Side-chain replacements in a minibinder against a NisI/SpaI family lipoprotein

A loop phenylalanine, close in sequence to a tryptophan, is the most distinctive residue of the site considered here, and acidic side chains lie in the surrounding loops. The target is a lantibiotic immunity lipoprotein of the NisI/SpaI family from Bacillales, or possibly one domain of it. Nothing here is measured, and structures and outcomes alike are computed predictions.

The target sequence is: MKYFSYFYCFLLIFLLIGCNSSSSWAFQFVKYNNTHYIMTEEVLENNQLGEKLGEVKYDLNKEQDSKELSSNIYPVGTKIYAINNLDTSKAIAVVNEEGKIIKLVAEN

The starting design, a helical minibinder of 70 residues, is: SLRRKIKELIEILKGKDPRLEIRLRKLEVILEKIEEKMAEAGGDERLIERIRIQYNINEKVVDEIIKKVN

Here is the predicted structure of the unmutated complex.
């Protein structure tokens, strides 16, 4: 009984550590191509925008499992772009409601 | 506190700008999570710095909204 309890406590610790790798709402993101891209302070110029990659489809209201093209900060319809001369696997851009182009970097 | 500023903005904007109110309520949730994550970070300096960057981004967003409302 006593040793079985220690085993459960030990397992619970491991589960918490493992689950800490999931996306957190402490970080603002757009999920694109099954990757969370995290908002940065970097504002881009129009000439840095590449091809349109898509649009936000799901505007999340609370912490939950994220779907493709979901965001916890950007509304549905927010346009998503590649950045010229930068691999989309590393970064993407969005155009916010103020018209500013914000760089998001892959969480990977 | 940045969360207090958001709550005040929501009260000012209640019923006046539904889209901005929704944006502010999401920022409120985000900042709550930032505070929780900071309290959990312990001495993990890399994590603390990442969280601080997110806090700074949100502070600038709120400050820009305050300027538009005032």
């Amino acid at each position: 009984m006593k040793y079985f309890s220690y085993f459960y406590c030990f397992l619970l610790i491991f589960l918490l550590i493992g689950c800490n790798s999931s996306s957190s709402w402490a970080f603002q993101f757009v999920k694109y191509n099954n990757t969370h891209y995290i908002m940065t302070e970097e504002v881009l110029e129009n000439n840095q925008l590449g091809e349109k990659l898509g649009e936000v489809k799901y505007d999340l209201n609370k912490e939950q499992d994220s779907k493709e093209l979901s965001s916890n900060i950007y509304p549905v319809g927010t346009k998503i772009y590649a950045i010229n001369n930068l691999d989309t696997s590393k970064a993407i851009a969005v155009v916010n409601e103020e018209g500013k182009i914000i760089k998001l970097v892959a969480e990977n | 506190s940045l969360r207090r500023k958001i709550k005040e903005l929501i009260e000012i904007l209640k019923g006046k700008d539904p889209r901005l109110e929704i944006r502010l309520r999401k920022l409120e949730v985000i900042l709550e999570k930032i505070e929780e994550k900071m309290a959990e970070a312990g001495g993990d300096e890399r994590l603390i710095e990442r969280i601080r960057i997110q806090y700074n981004i949100n502070e600038k967003v709120v400050d820009e909204i305050i300027k538009k409302v005032n």

Helix 2 of the binder lies against the target's W25, A26 and Q28 and offers basic side chains to its D59, E63, E97 and E98. Helix 3 covers the target's F27 and M39 to E41, and reaches its K100. Each round alters the running best, initially the starting design.

In round 1, the predicted effect of K26Q on binding is detrimental. The helix 2 lysine forms a salt bridge with the target's D59 and a hydrogen bond to its N72 backbone, whereas the variant cannot be placed with confidence. Glutamine plausibly gives up these interactions without supplying anything in their place.

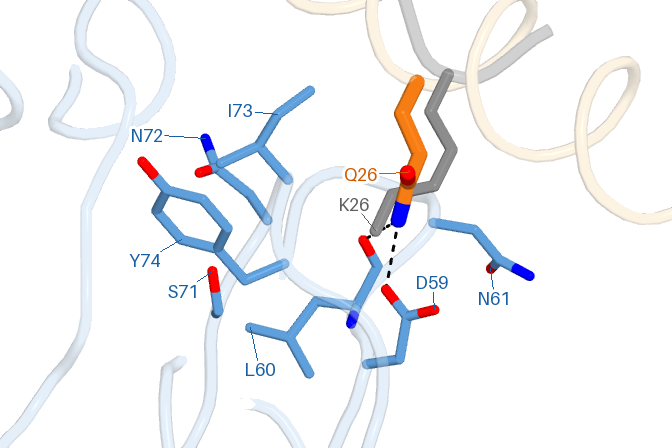
K26Q is shown near the target's D59, N72 and I73, with the old side chain gray, the new one orange and target residues blue. Here and below, any dashes link polar atoms that lie close in one sampled model; the text follows the consensus of the predictions, so the two can differ.

Round 2 assesses I53Y, and the variant is predicted to bind less strongly than the running best. The helix 3 isoleucine only grazes the target's E41, and with tyrosine no reliable complex emerges. A large ring may be hard to accommodate at this edge.

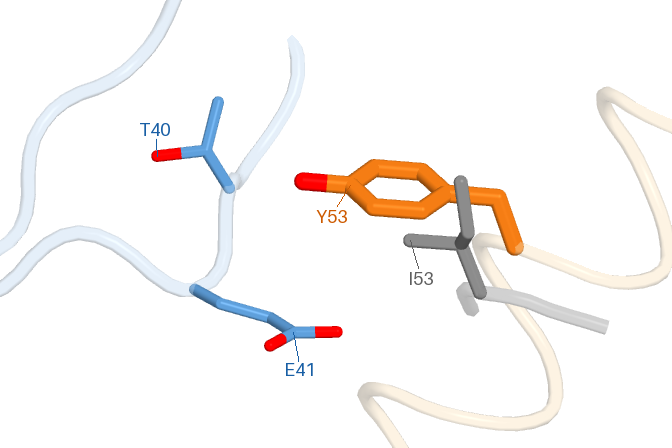
I53Y is shown beside the target's T40 and E41.

Round 3 enters R50V, a computed regression from the running best. The helix 3 arginine rests against the target's F27, while the valine variant has no dependable placement. A short, branched side chain probably cannot reach across the ring as arginine does.

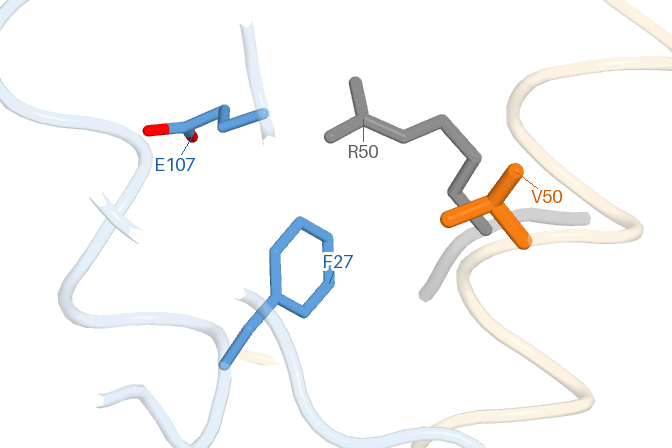
R50V is shown with the target's F27 and E107.

With L47Q, in round 4, the binder is expected to bind less avidly. This helix 3 leucine also lies against the target's F27, and the binding arrangement becomes uncertain without it. A polar amide is presumably a poorer neighbour for the aromatic ring.

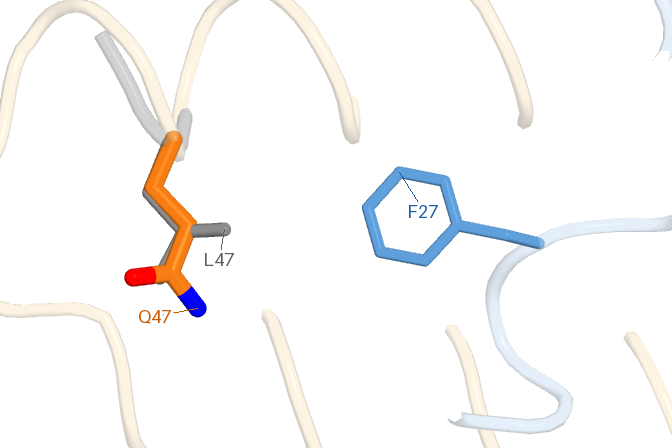
L47Q is shown near the target's F27, with the variant laid onto the earlier design's pose.

In round 5, the binder bearing I22H outperforms the running best in the prediction. The helix 2 isoleucine has no persistent target contact, while histidine lightly touches the target's D59 and N61. A polar ring able to donate a hydrogen bond may suit this loop better. I22H is carried forward.

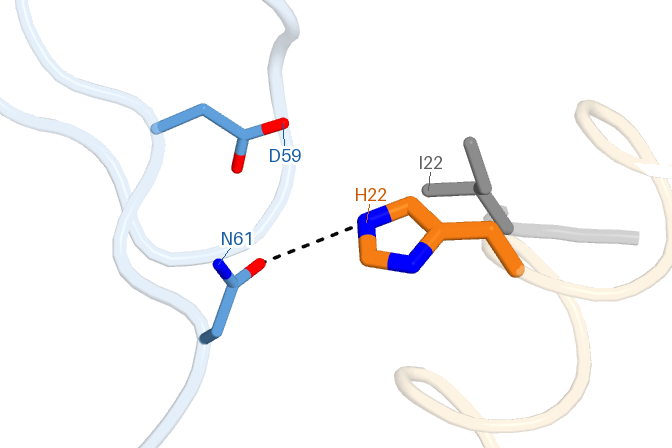
I22H is shown with the target's D59 and N61.

Round 6 combines R23H, K26L and K68N, giving a large loss of predicted affinity. Beforehand, the binder's R23 pairs with the target's E97 and E98, its K26 engages the target's D59, L60 backbone and N72, and its K68 brushes the target's E98. The variant has no trustworthy pose. Removing so much positive charge opposite an acidic surface is a likely cause, though no single replacement can be blamed.

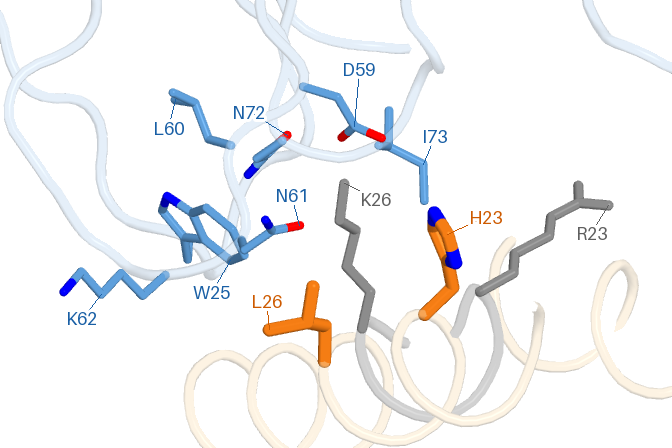
K26L and R23H are shown with the target's W25, D59, L60 and N72, the variant laid onto the earlier design's pose.

In round 7, the modelled effect of I57N on binding is strongly detrimental. The helix 3 isoleucine spans the target's M39, T40 and E41, and the asparagine variant cannot be positioned reliably. A smaller, polar side chain probably fails to cover this stretch.

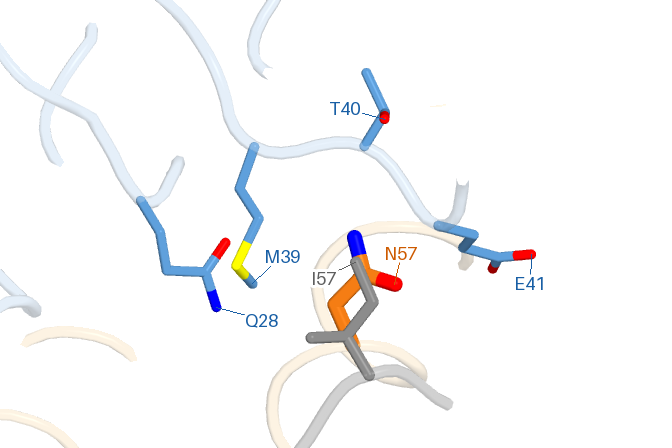
I57N is shown against the target's M39, T40 and E41.

Round 8 assesses K7E, I51L and N58V together, and the variant is predicted to bind far more strongly than the running best. Binder position 7, in helix 1, makes no lasting contact in either form. In helix 3, leucine 51 meets the target's F27 as isoleucine does, while valine 58 trades a hydrogen bond to the target's Q28 for a glancing touch. The binder's Q54 gains hydrogen bonds to that glutamine, its K33 gains contact with the target's A26, and its I30 leaves the target's W25. Helix 3 may sit better against the loop, but the credit cannot be divided. All three replacements are carried forward.

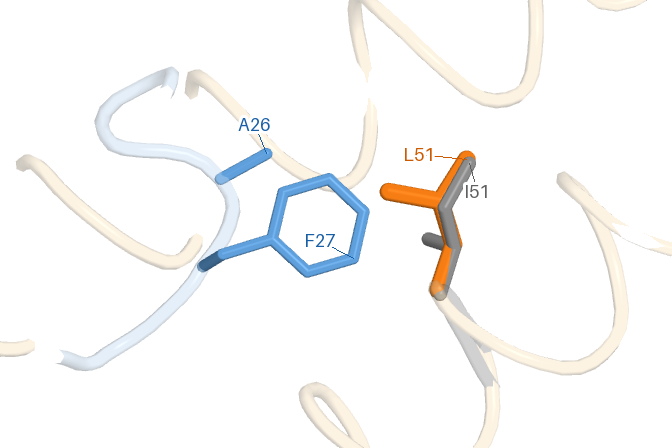
I51L is shown beside the target's A26 and F27.

Round 9 enters L27F, with essentially no computed change from the running best. Either side chain lies against the target's I73 from helix 2, suggesting room for nonpolar groups of different sizes. The binder's K26 gains contact with that isoleucine, while the target's E98 loses both a salt bridge to the binder's K68 and a like-charge approach from its E64. Leucine stays.

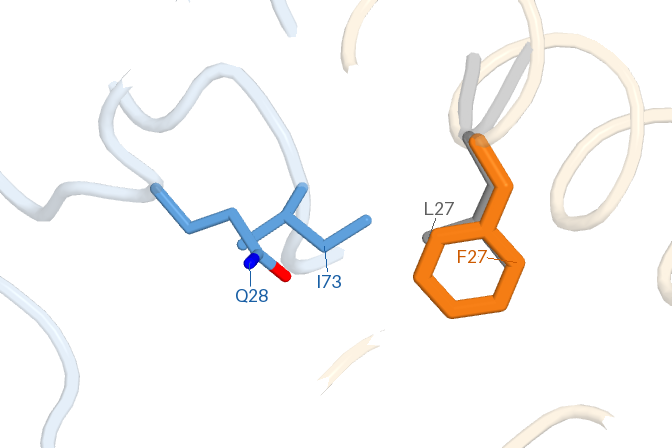
L27F is shown with the target's Q28 and I73.

With K37Q, in round 10, the binder is expected to bind much as before. Lysine and glutamine both rest on the target's A26, so this helix 2 contact does not appear to need a charge. The replacement is not retained.

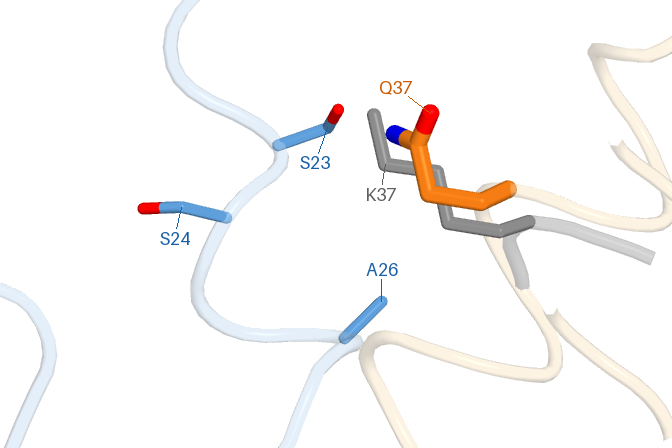
K37Q is shown near the target's S23, S24 and A26.

In round 11, the binder bearing L27K, I53V and E64K is predicted to underperform the running best by a wide margin. Originally, the binder's L27 and I53 contact the target's I73 and E41 respectively, and its E64 pairs with the target's K100 despite lying near the acidic E98. No convincing complex is found for the variant. Repulsion from the target's K100, a charge beside its I73 and reduced packing could each contribute.

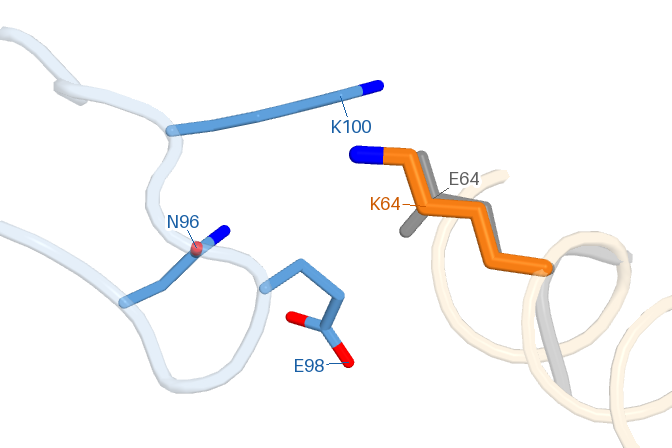
E64K is shown with the target's N96, E98 and K100, the variant laid onto the earlier design's pose.

Round 12 introduces I30L, and predicted affinity falls. Both isomers contact the target's Q28 and I73 from helix 2, but the binder's neighbouring V29 loses its contact with the target's W25. The branching of isoleucine may help set how the helix meets the tryptophan.

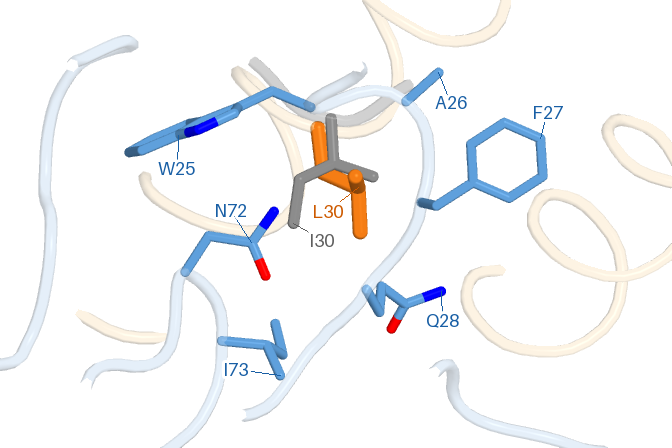
I30L is shown among the target's W25, Q28 and I73.

In round 13, the predicted effect of V61Q on binding is strongly favorable. The helix 3 valine has no regular partner on the target, whereas glutamine hydrogen-bonds to the target's Q28. The binder's Q54 gives up its bonds to that side chain, while its K26 and K68 gain packing against the target's I73 and E98 respectively. The longer amide seems to reach a polar partner that valine cannot satisfy. V61Q is carried forward.

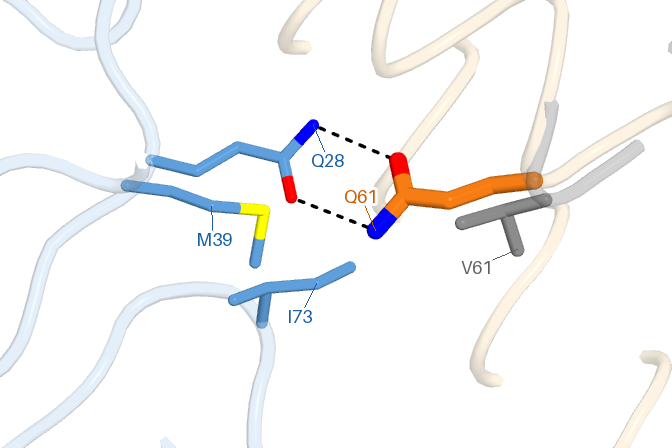
V61Q is shown with the target's Q28, M39 and I73.

Round 14 assesses K26Y, K37Q and R50D, and the variant is predicted to bind far less strongly than the running best. The binder adopts a different pose. Its residue 26 leaves the target's D59, L60, N72 and I73 and merely skims F27, its residue 50 moves from the target's F27 to pack and hydrogen-bond with W25, and its residue 37 remains marginal. Since K37Q alone is neutral in an earlier background, suspicion falls on the bulky tyrosine, the added negative charge, or both.

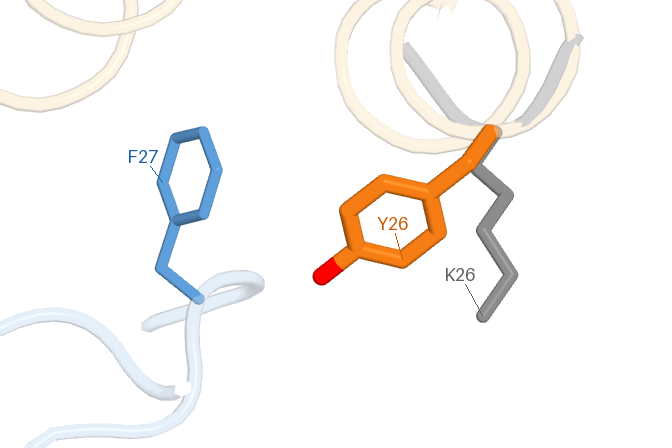
K26Y is shown near the target's F27, with the old binder laid onto the new pose.

Round 15 enters I34W, with no appreciable computed change from the running best. In helix 2, tryptophan touches the target's A26 more lightly than isoleucine does. The binder's I30 shifts from the target's Q28 to A26 and F27, its K26 exchanges a hydrogen bond to the target's N72 for one to N61, and its Q54 releases the target's M39 backbone. Gains and losses apparently cancel, and isoleucine stays.

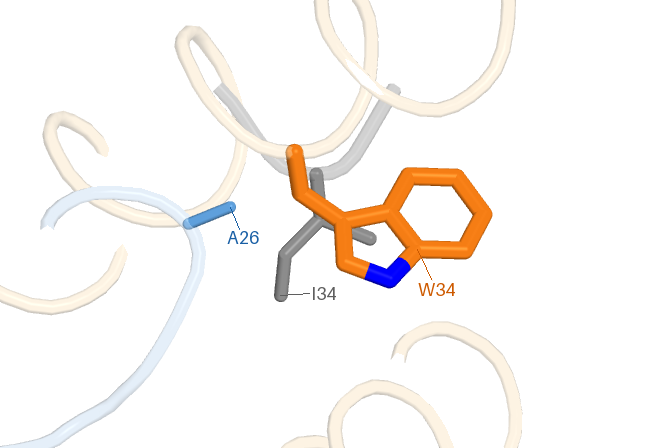
I34W is shown beside the target's A26.

With Q54D, in round 16, the binder is expected to bind far less avidly. The helix 3 glutamine lies against the target's F27 and hydrogen-bonds to the backbone of its Q28 and M39. Aspartate keeps only the ring contact, and the binder's L51 comes away from that ring. Aspartate is shorter and has no side-chain donor, which probably explains the lost bonds.

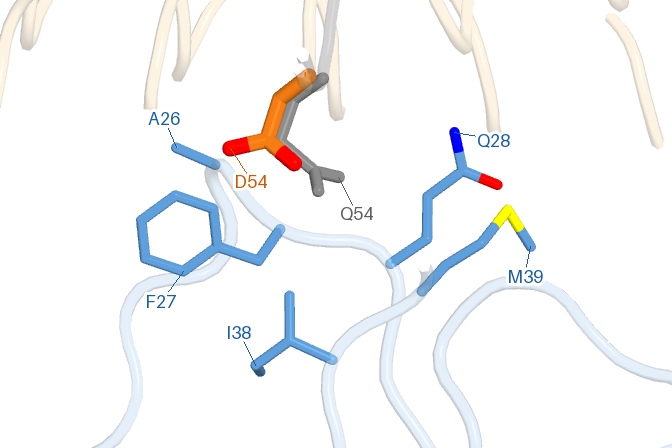
Q54D is shown with the target's F27, Q28 and M39.

In round 17, the binder bearing K26L performs about like the running best in the prediction. Lysine's salt bridge to the target's D59 and its bonds to the L60 and N72 backbone give way to leucine packing against the target's W25, N61 and I73. Nonpolar contact seems to compensate in a way that glutamine in round 1 does not. This also casts doubt on K26L as the sole cause in round 6, although the backgrounds differ. Lysine is retained.

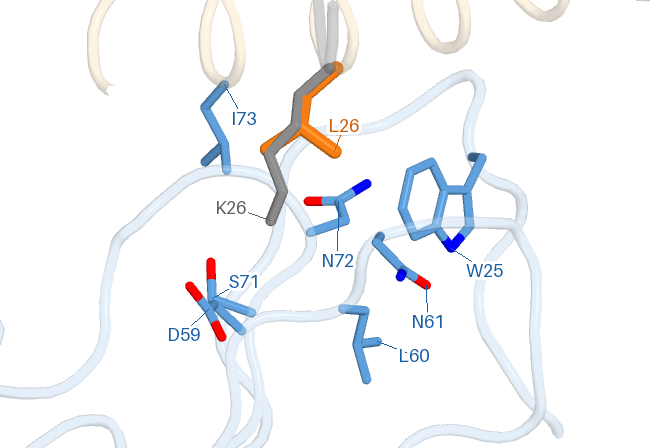
K26L is shown among the target's W25, D59, N61 and I73.

Round 18 introduces I57K, at a cost in predicted affinity. Lysine hydrogen-bonds to the target's M39 backbone and still contacts its E41, but lacks isoleucine's packing against M39 and T40. The binder's L51 also loses the target's F27, and helix 2 contacts rearrange around the target's N72. As with asparagine, a polar group appears a poor substitute for nonpolar coverage here.

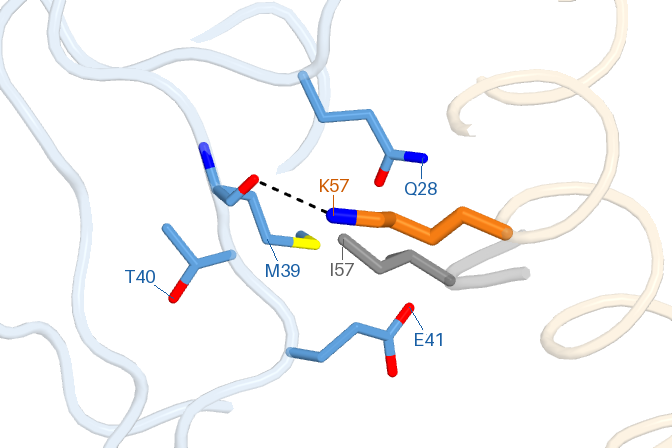
I57K is shown against the target's M39, T40 and E41.

The best design overall is that of round 13, which carries K7E, I22H, I51L, N58V and V61Q and is predicted to bind far better than the start, with a confidently modelled interface.

Its sequence is: SLRRKIEELIEILKGKDPRLEHRLRKLEVILEKIEEKMAEAGGDERLIERLRIQYNIVEKQVDEIIKKVN

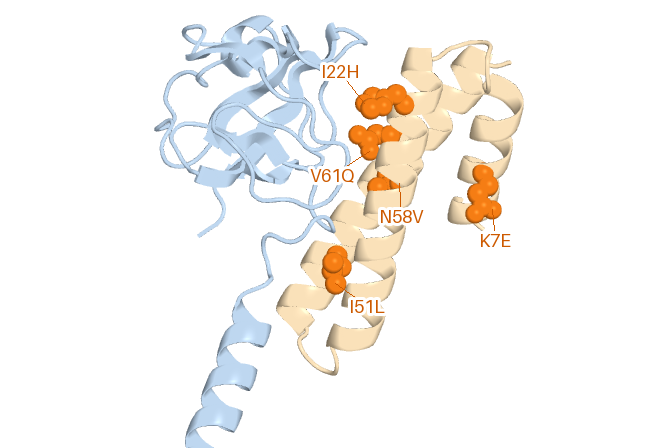
The whole final complex is shown with the target pale blue, the binder pale orange and side chains that differ from the start as orange spheres.

The predictions favor a binder whose helix 3 combines packing with well-placed amides. Isoleucine at 57 covers the target's M39 to E41, glutamine at 54 bonds to the target's backbone, and glutamine at 61 reaches the target's Q28. Near the target's F27, they favor leucine at 47 and arginine at 50, while the binder's L51 and V58 are supported only jointly with its E7. On helix 2, they favor histidine at 22, which hydrogen-bonds to the target's D59 in the final model, and isoleucine at 30. Binder position 26 accepts lysine or leucine, and positions 27, 34 and 37 tolerate phenylalanine, tryptophan and glutamine respectively.

Charges are best kept complementary, with the binder's R23 and K68 facing the target's acidic E97 and E98 loop and its E64 facing the target's K100, though this evidence comes from combined replacements. In the binder, the predictions disfavor polar residues at 57, aspartate at 54, glutamine at 26 or 47, leucine at 30, tyrosine at 53, short side chains at 50, and the removal of several positive charges at once.